Editing a nanobody against a poly(3-hydroxybutyrate) depolymerase

This site on the poly(3-hydroxybutyrate) depolymerase from Rhodocyclales posed a mixed chemical problem. Aromatic rings and prolines lay beside charged residues, so a binder had to cover a greasy surface while accommodating the polar groups around it. The binder was a nanobody (VHH), and both chains are numbered sequentially. All structures and binding outcomes here are computational predictions, and none came from an assay.

Target sequence, possibly a single domain: MSDIVITRKHTLGLRKARAAAERVAADLQARFDLVYTWSDSNSLVFDRPGVAGQLALARHEVALTVRLGLFYRPFRAALEDEIHAYFDREFAG

Starting nanobody: QVQLVESGGGSVQAGGSLRLSCAASGSTSLIATRGWFRQAPGKEREGVAALLVVNGTPYYANSVKGRFTVSLDNAKNTVYLQMNSLKPEDTALYYCAAIVGVLDPDGRIKLKTYWGQGTQVTVSA

In the starting model, CDR1, CDR2, CDR3 and part of the framework gathered around target Phe71, Tyr72, Pro74 and Phe75, while CDR3 also ran alongside target Arg31. This design was the first reference. Each mutant was made from the reference of the time and compared with it, and all edits were to the binder.

Mutant 1. Introducing Gly35Phe/Ile99Trp gave a large decline in predicted binding. Binder Ile99 in CDR3 had rested against target Phe71, Tyr72 and Phe75, and Gly35 in CDR1 had grazed Phe71. The mutant could not be placed reliably on the target. Two added aromatic side chains probably overfilled the space around Phe71, and the pair was discarded.

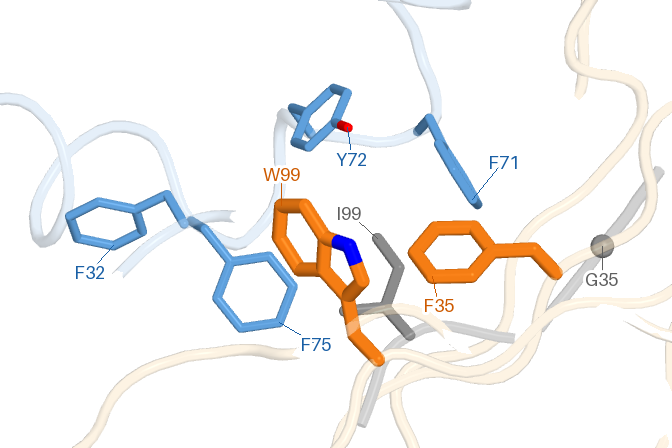
Gly35Phe/Ile99Trp near target Phe71, Tyr72 and Phe75, with old side chains in gray, new ones in orange and target residues in blue. Here and below, any dashes link polar atoms that lie close in one sampled model; the description keeps to bonds found in a majority of the models.

Mutant 2. With Leu52Val/Ile109Leu applied, predicted binding was maintained. The shorter valine in CDR2 still reached target Pro74. In CDR3, Leu109 kept the backbone hydrogen bond to target Arg31, added one to Glu82 and met Phe32, while binder Arg108 gained a salt bridge to target Asp27. These additions brought no net benefit, and the reference stayed.

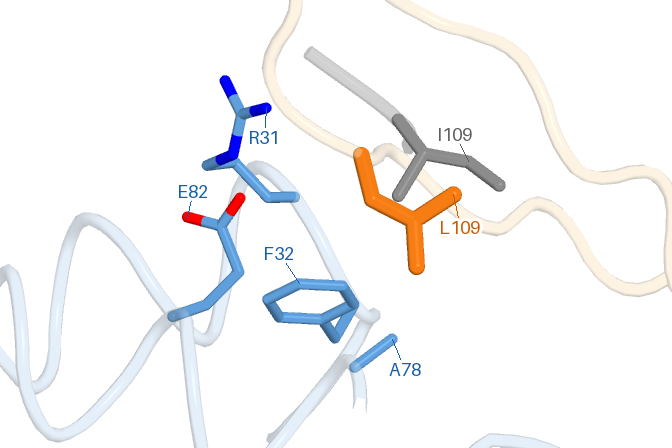
Ile109Leu beside target Arg31, Phe32, Ala78 and Glu82.

Mutant 3. Checked in silico, Thr33Trp/Arg108Phe looked like a severe downgrade, with no dependable binding arrangement. Binder Thr33 had touched target Phe71. Arg108, although close to the like charges of target Arg31 and Arg89, had made a salt bridge to Glu82 and a hydrogen bond to Tyr86. A phenyl ring can supply neither, and tryptophan may have crowded Phe71. Either edit could have been responsible, and both were dropped.

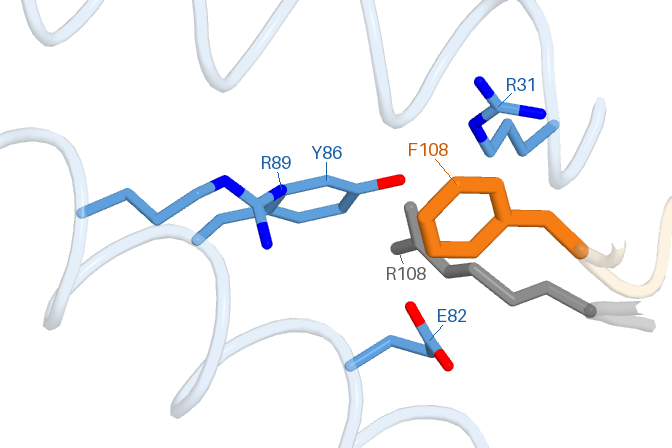
Arg108Phe with target Arg31, Glu82, Tyr86 and Arg89.

Mutant 4. For the Thr33Val/Lys112Arg variant, computed affinity improved. Valine is about the size of threonine, with a methyl in place of the hydroxyl, and it extended this CDR1 position's contact from target Phe71 to Phe75 as well. In CDR3, Arg112 brushed target Asp33, where lysine had made no lasting contact. A better nonpolar match to the rings was a plausible cause, though the edits were not separated. This mutant became the reference.

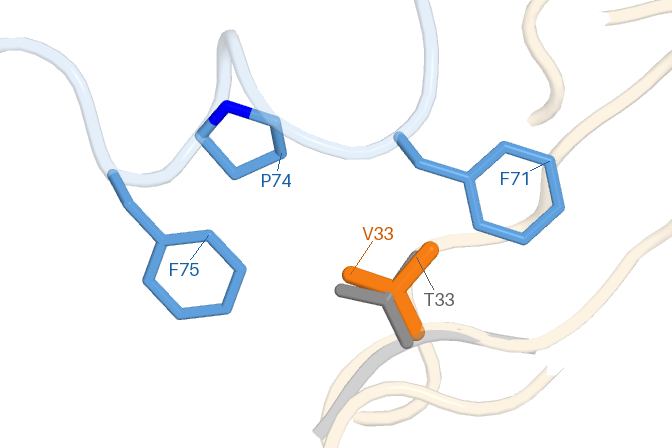
Thr33Val near target Phe71, Pro74 and Phe75.

Mutant 5. Introducing Gly35Lys/Ile99Glu caused a steep fall in predicted binding, and the model settled on no trustworthy complex. Binder Ile99 had given target Phe71, Tyr72 and Phe75 a hydrocarbon surface, with Gly35 just reaching Phe71. Burying charges there would probably cost hydration with little in return, and lysine also needs far more room than glycine. Neither edit was kept.

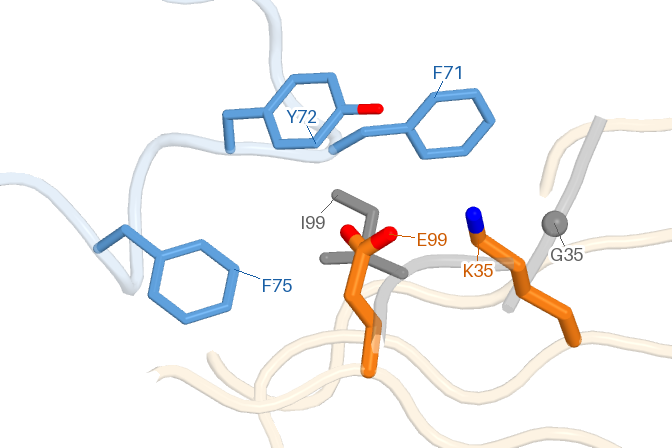
Gly35Lys/Ile99Glu with target Phe71, Tyr72 and Phe75.

Mutant 6. With Ile109Leu applied alone, modelled binding was essentially unchanged. The hydrogen bond to target Arg31 survived, as expected for a bond made by the binder's backbone. Leucine added contact with target Phe32, and binder Arg108 leaned against target Tyr86. The position seemed to accept either isomer, and Ile109 stayed.

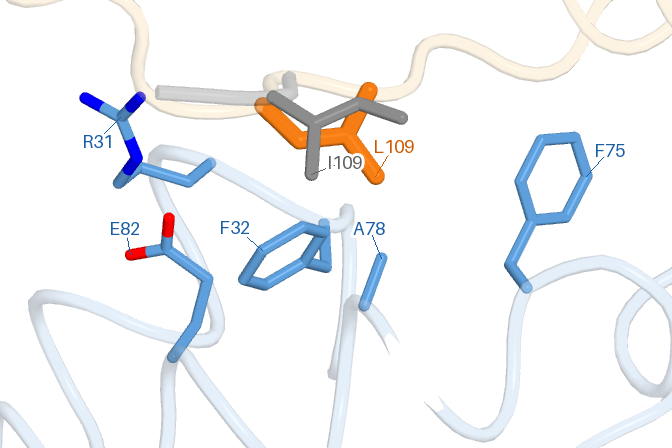
Ile109Leu among target Arg31, Phe32, Phe75, Ala78 and Glu82.

Mutant 7. In silico, Leu52Val/Leu111Ile looked like a downgrade. Binder Val52 still met target Pro74. Ile111 in CDR3 kept the backbone pairing with target Arg31 and the contacts with Phe32 and Phe75, and added Tyr72, but binder Ala32 lost touch with Phe75. Because Leu52Val had been tolerated in mutant 2, suspicion fell on Ile111, whose branch next to the backbone may have shifted the fit. The reference was retained.

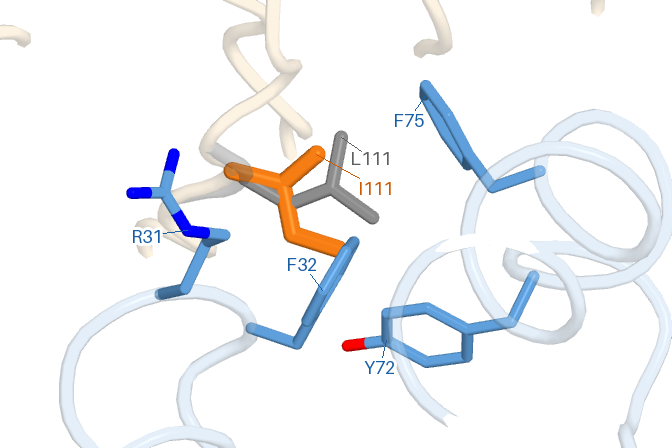
Leu111Ile with target Arg31, Phe32, Tyr72 and Phe75.

Mutant 8. For the Tyr59Ile/Leu111Phe variant, predicted affinity declined, and the nanobody sat differently on the target. Binder position 59 in CDR2 left target Leu70 for Phe32, Tyr72, Phe75 and Leu79. Phe111 lay against target Pro49, having lost leucine's backbone pairing with Arg31 and its contacts with Phe32 and Phe75. The new nonpolar contacts apparently did not make up for the original arrangement, and the edits were set aside.

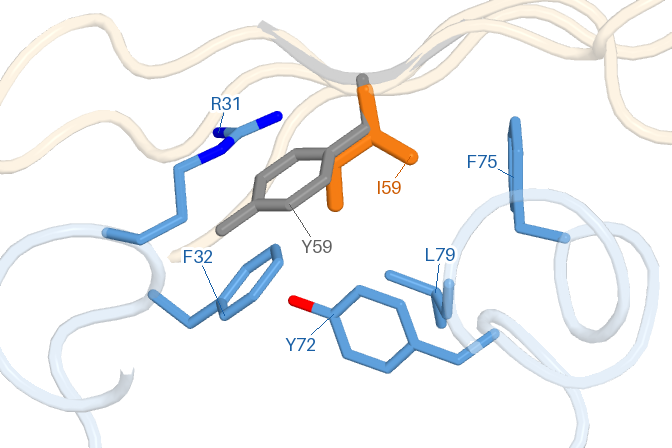
Tyr59Ile with target Arg31, Phe32, Tyr72, Phe75 and Leu79, the old binder overlaid on the new pose.

Mutant 9. Introducing Lys110Val produced no real shift in predicted binding. Both side chains at this CDR3 position lay against target Arg31. Removing a positive charge beside an arginine might have been expected to help, but the contact seemed to need only some hydrocarbon, which either residue could offer. Lys110 remained.

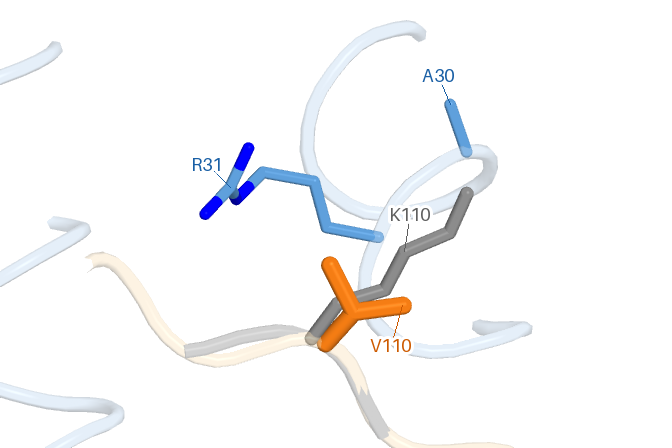
Lys110Val beside target Ala30 and Arg31.

Mutant 10. With Ala32Met/Lys110Glu applied, computed binding was reduced. Binder Met32 in CDR1 touched target Phe75, as alanine had. Glu110 lay against target Arg31 but formed no salt bridge, despite the complementary charge. The contacts did not explain the loss, and neither edit was carried forward.

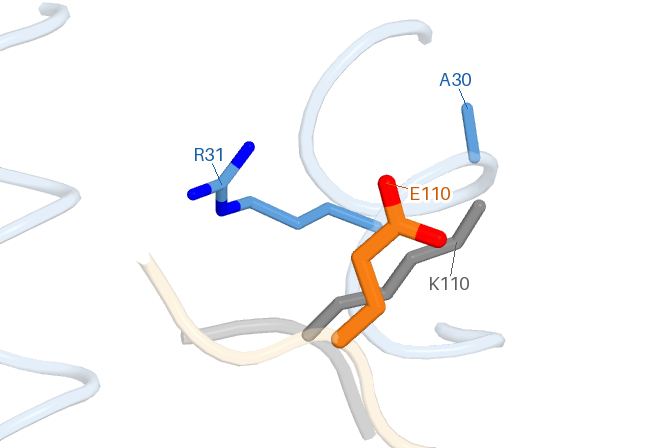
Lys110Glu beside target Ala30 and Arg31.

Mutant 11. Checked computationally, Arg34Tyr/Arg112Tyr appeared to weaken binding. Binder Tyr34 in CDR1 only skimmed target Phe71, like the arginine before it, and Tyr112 gave up the light contact with target Asp33. Binder Thr113 gained Phe71, but Phe37 lost target Gly50 and Leu52 lost target Pro74. The rings may have nudged the wider interface without adding useful contact of their own. The reference stood.

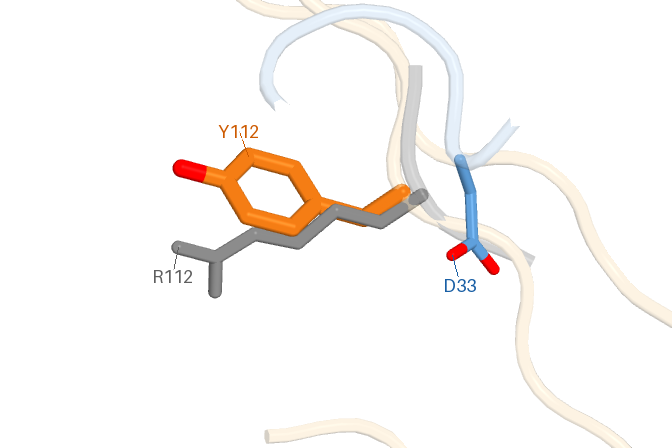
Arg112Tyr and target Asp33.

Mutant 12. For the Arg34Phe/Gly35Asn variant, predicted affinity dropped sharply, and no credible complex emerged. Both binder positions had been in marginal contact with target Phe71. An aromatic residue at 34 had still allowed a complex in mutant 11, so Asn35 was the likelier culprit, perhaps because there was no room for a side chain there. The pair was rejected.

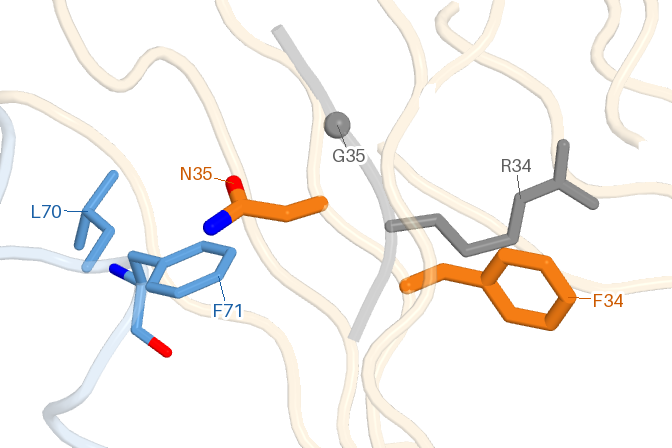
Arg34Phe/Gly35Asn near target Leu70 and Phe71.

Mutant 13. Introducing Arg34Met left predicted binding about where it was. Methionine kept the same glancing contact with target Phe71, suggesting that the arginine's charge contributed little to the interface. The reference did not change.

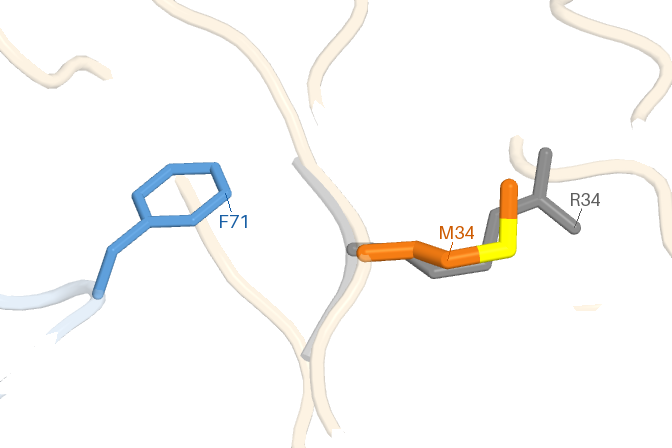
Arg34Met near target Phe71.

Mutant 14. With Gly35Ser/Ala50Leu applied, modelled binding was greatly reduced, and the nanobody's position became uncertain. Binder Ala50 in CDR2 had fitted against target Leu70 and Phe71, with Gly35 at the edge of the same ring. Enlarging both probably left Phe71 too little space. Every replacement of Gly35 had gone this way, although always with a second edit. Both small residues stayed.

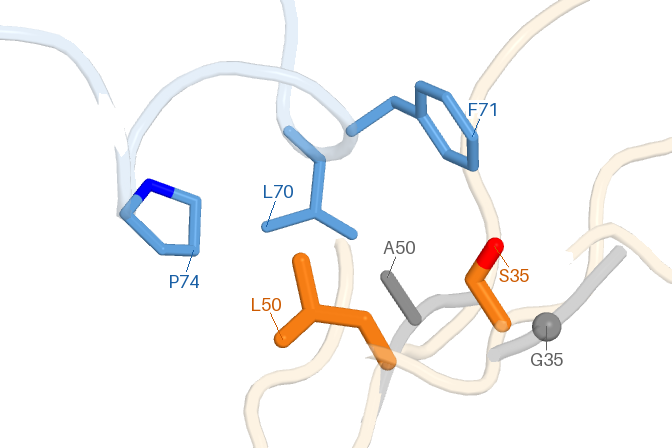
Gly35Ser/Ala50Leu with target Leu70, Phe71 and Pro74.

Mutant 15. Checked in silico, Gly101Ala looked like an upgrade. This CDR3 glycine had made no persistent contact, whereas alanine reached target Phe75, and binder Leu111 gained contact with target Tyr72. The added methyl may have filled a small gap, restricted the loop's flexibility, or both. This mutant became the reference.

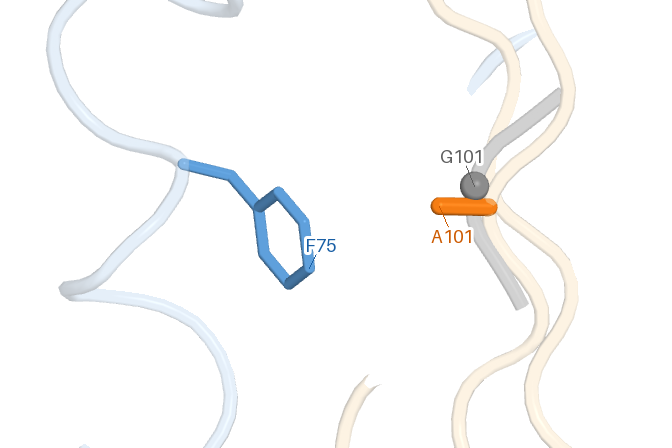
Gly101Ala beside target Phe75.

Mutant 16. For the Arg34Met/Thr113Met variant, predicted affinity improved. Binder Met34 again only grazed target Phe71. In CDR3, Thr113 had hydrogen-bonded to target Tyr72 and, through the backbone, to Asp33, whereas Met113 lay against Phe71 and Tyr72. Binder Ala101 lost its contact with target Phe75, and Ile109 lost target Ala78. Since Arg34Met alone had been neutral on the previous reference, the gain probably came from the flexible, nonpolar Met113 fitting against the rings. Both edits were kept.

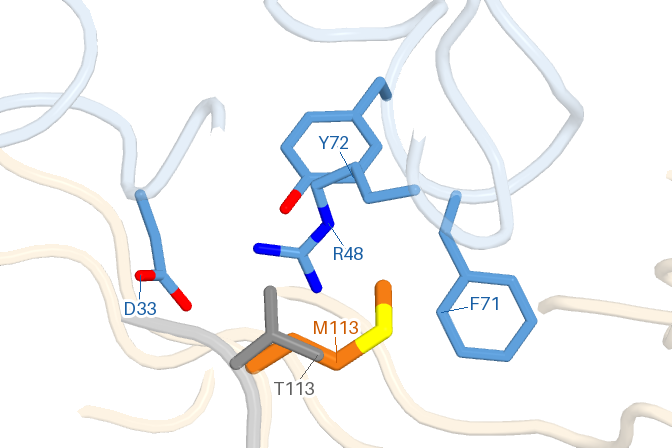
Thr113Met with target Asp33, Arg48, Phe71 and Tyr72.

The best design overall was mutant 16, carrying Thr33Val/Arg34Met/Gly101Ala/Lys112Arg/Thr113Met. It was predicted to bind far better than the starting nanobody, with a confidently modelled interface.

Final nanobody: QVQLVESGGGSVQAGGSLRLSCAASGSTSLIAVMGWFRQAPGKEREGVAALLVVNGTPYYANSVKGRFTVSLDNAKNTVYLQMNSLKPEDTALYYCAAIVAVLDPDGRIKLRMYWGQGTQVTVSA

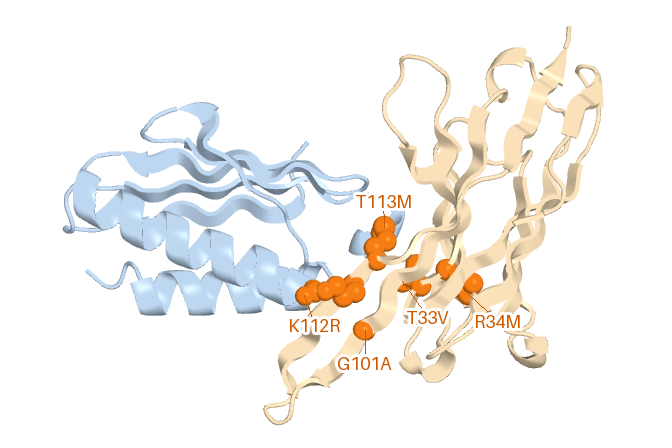
The whole final complex, with the target in pale blue, the binder in pale orange and side chains that differ from the start as orange spheres.

The predictions favored close, nonpolar coverage of target Phe71, Tyr72 and Phe75, using aliphatic side chains or methionine: binder Val33, Ile99, Leu111 and Met113. Small residues completed this core, with binder Ala32, Ala50 and Ala97 against the rings, Gly35 alongside and alanine preferred to glycine at 101. Around it, binder Leu52 and Tyr59 covered target Pro74, and framework Phe37, Arg45 and Trp115 met target Pro49.

At the polar edge, the favored design held target Arg31 through the backbones of binder Ile109 and Leu111 and a salt bridge from Asp104. Binder Arg108 paired with target Glu82, and Arg112 hydrogen-bonded to the backbone of target Ala30. Binder positions 34, 52, 109 and 110 tolerated certain aliphatic or methionine replacements without a predicted gain of their own.

The predictions argued against replacing binder Gly35, putting large rings at 33 or 99, adding charge at 99, enlarging Ala50, or giving up Arg108 or Leu111. Those warnings all came from paired edits, so individual blame remained uncertain. Overall, the models favored modest nonpolar additions around the target's aromatic rings, with the polar contacts to Arg31 and Glu82 preserved.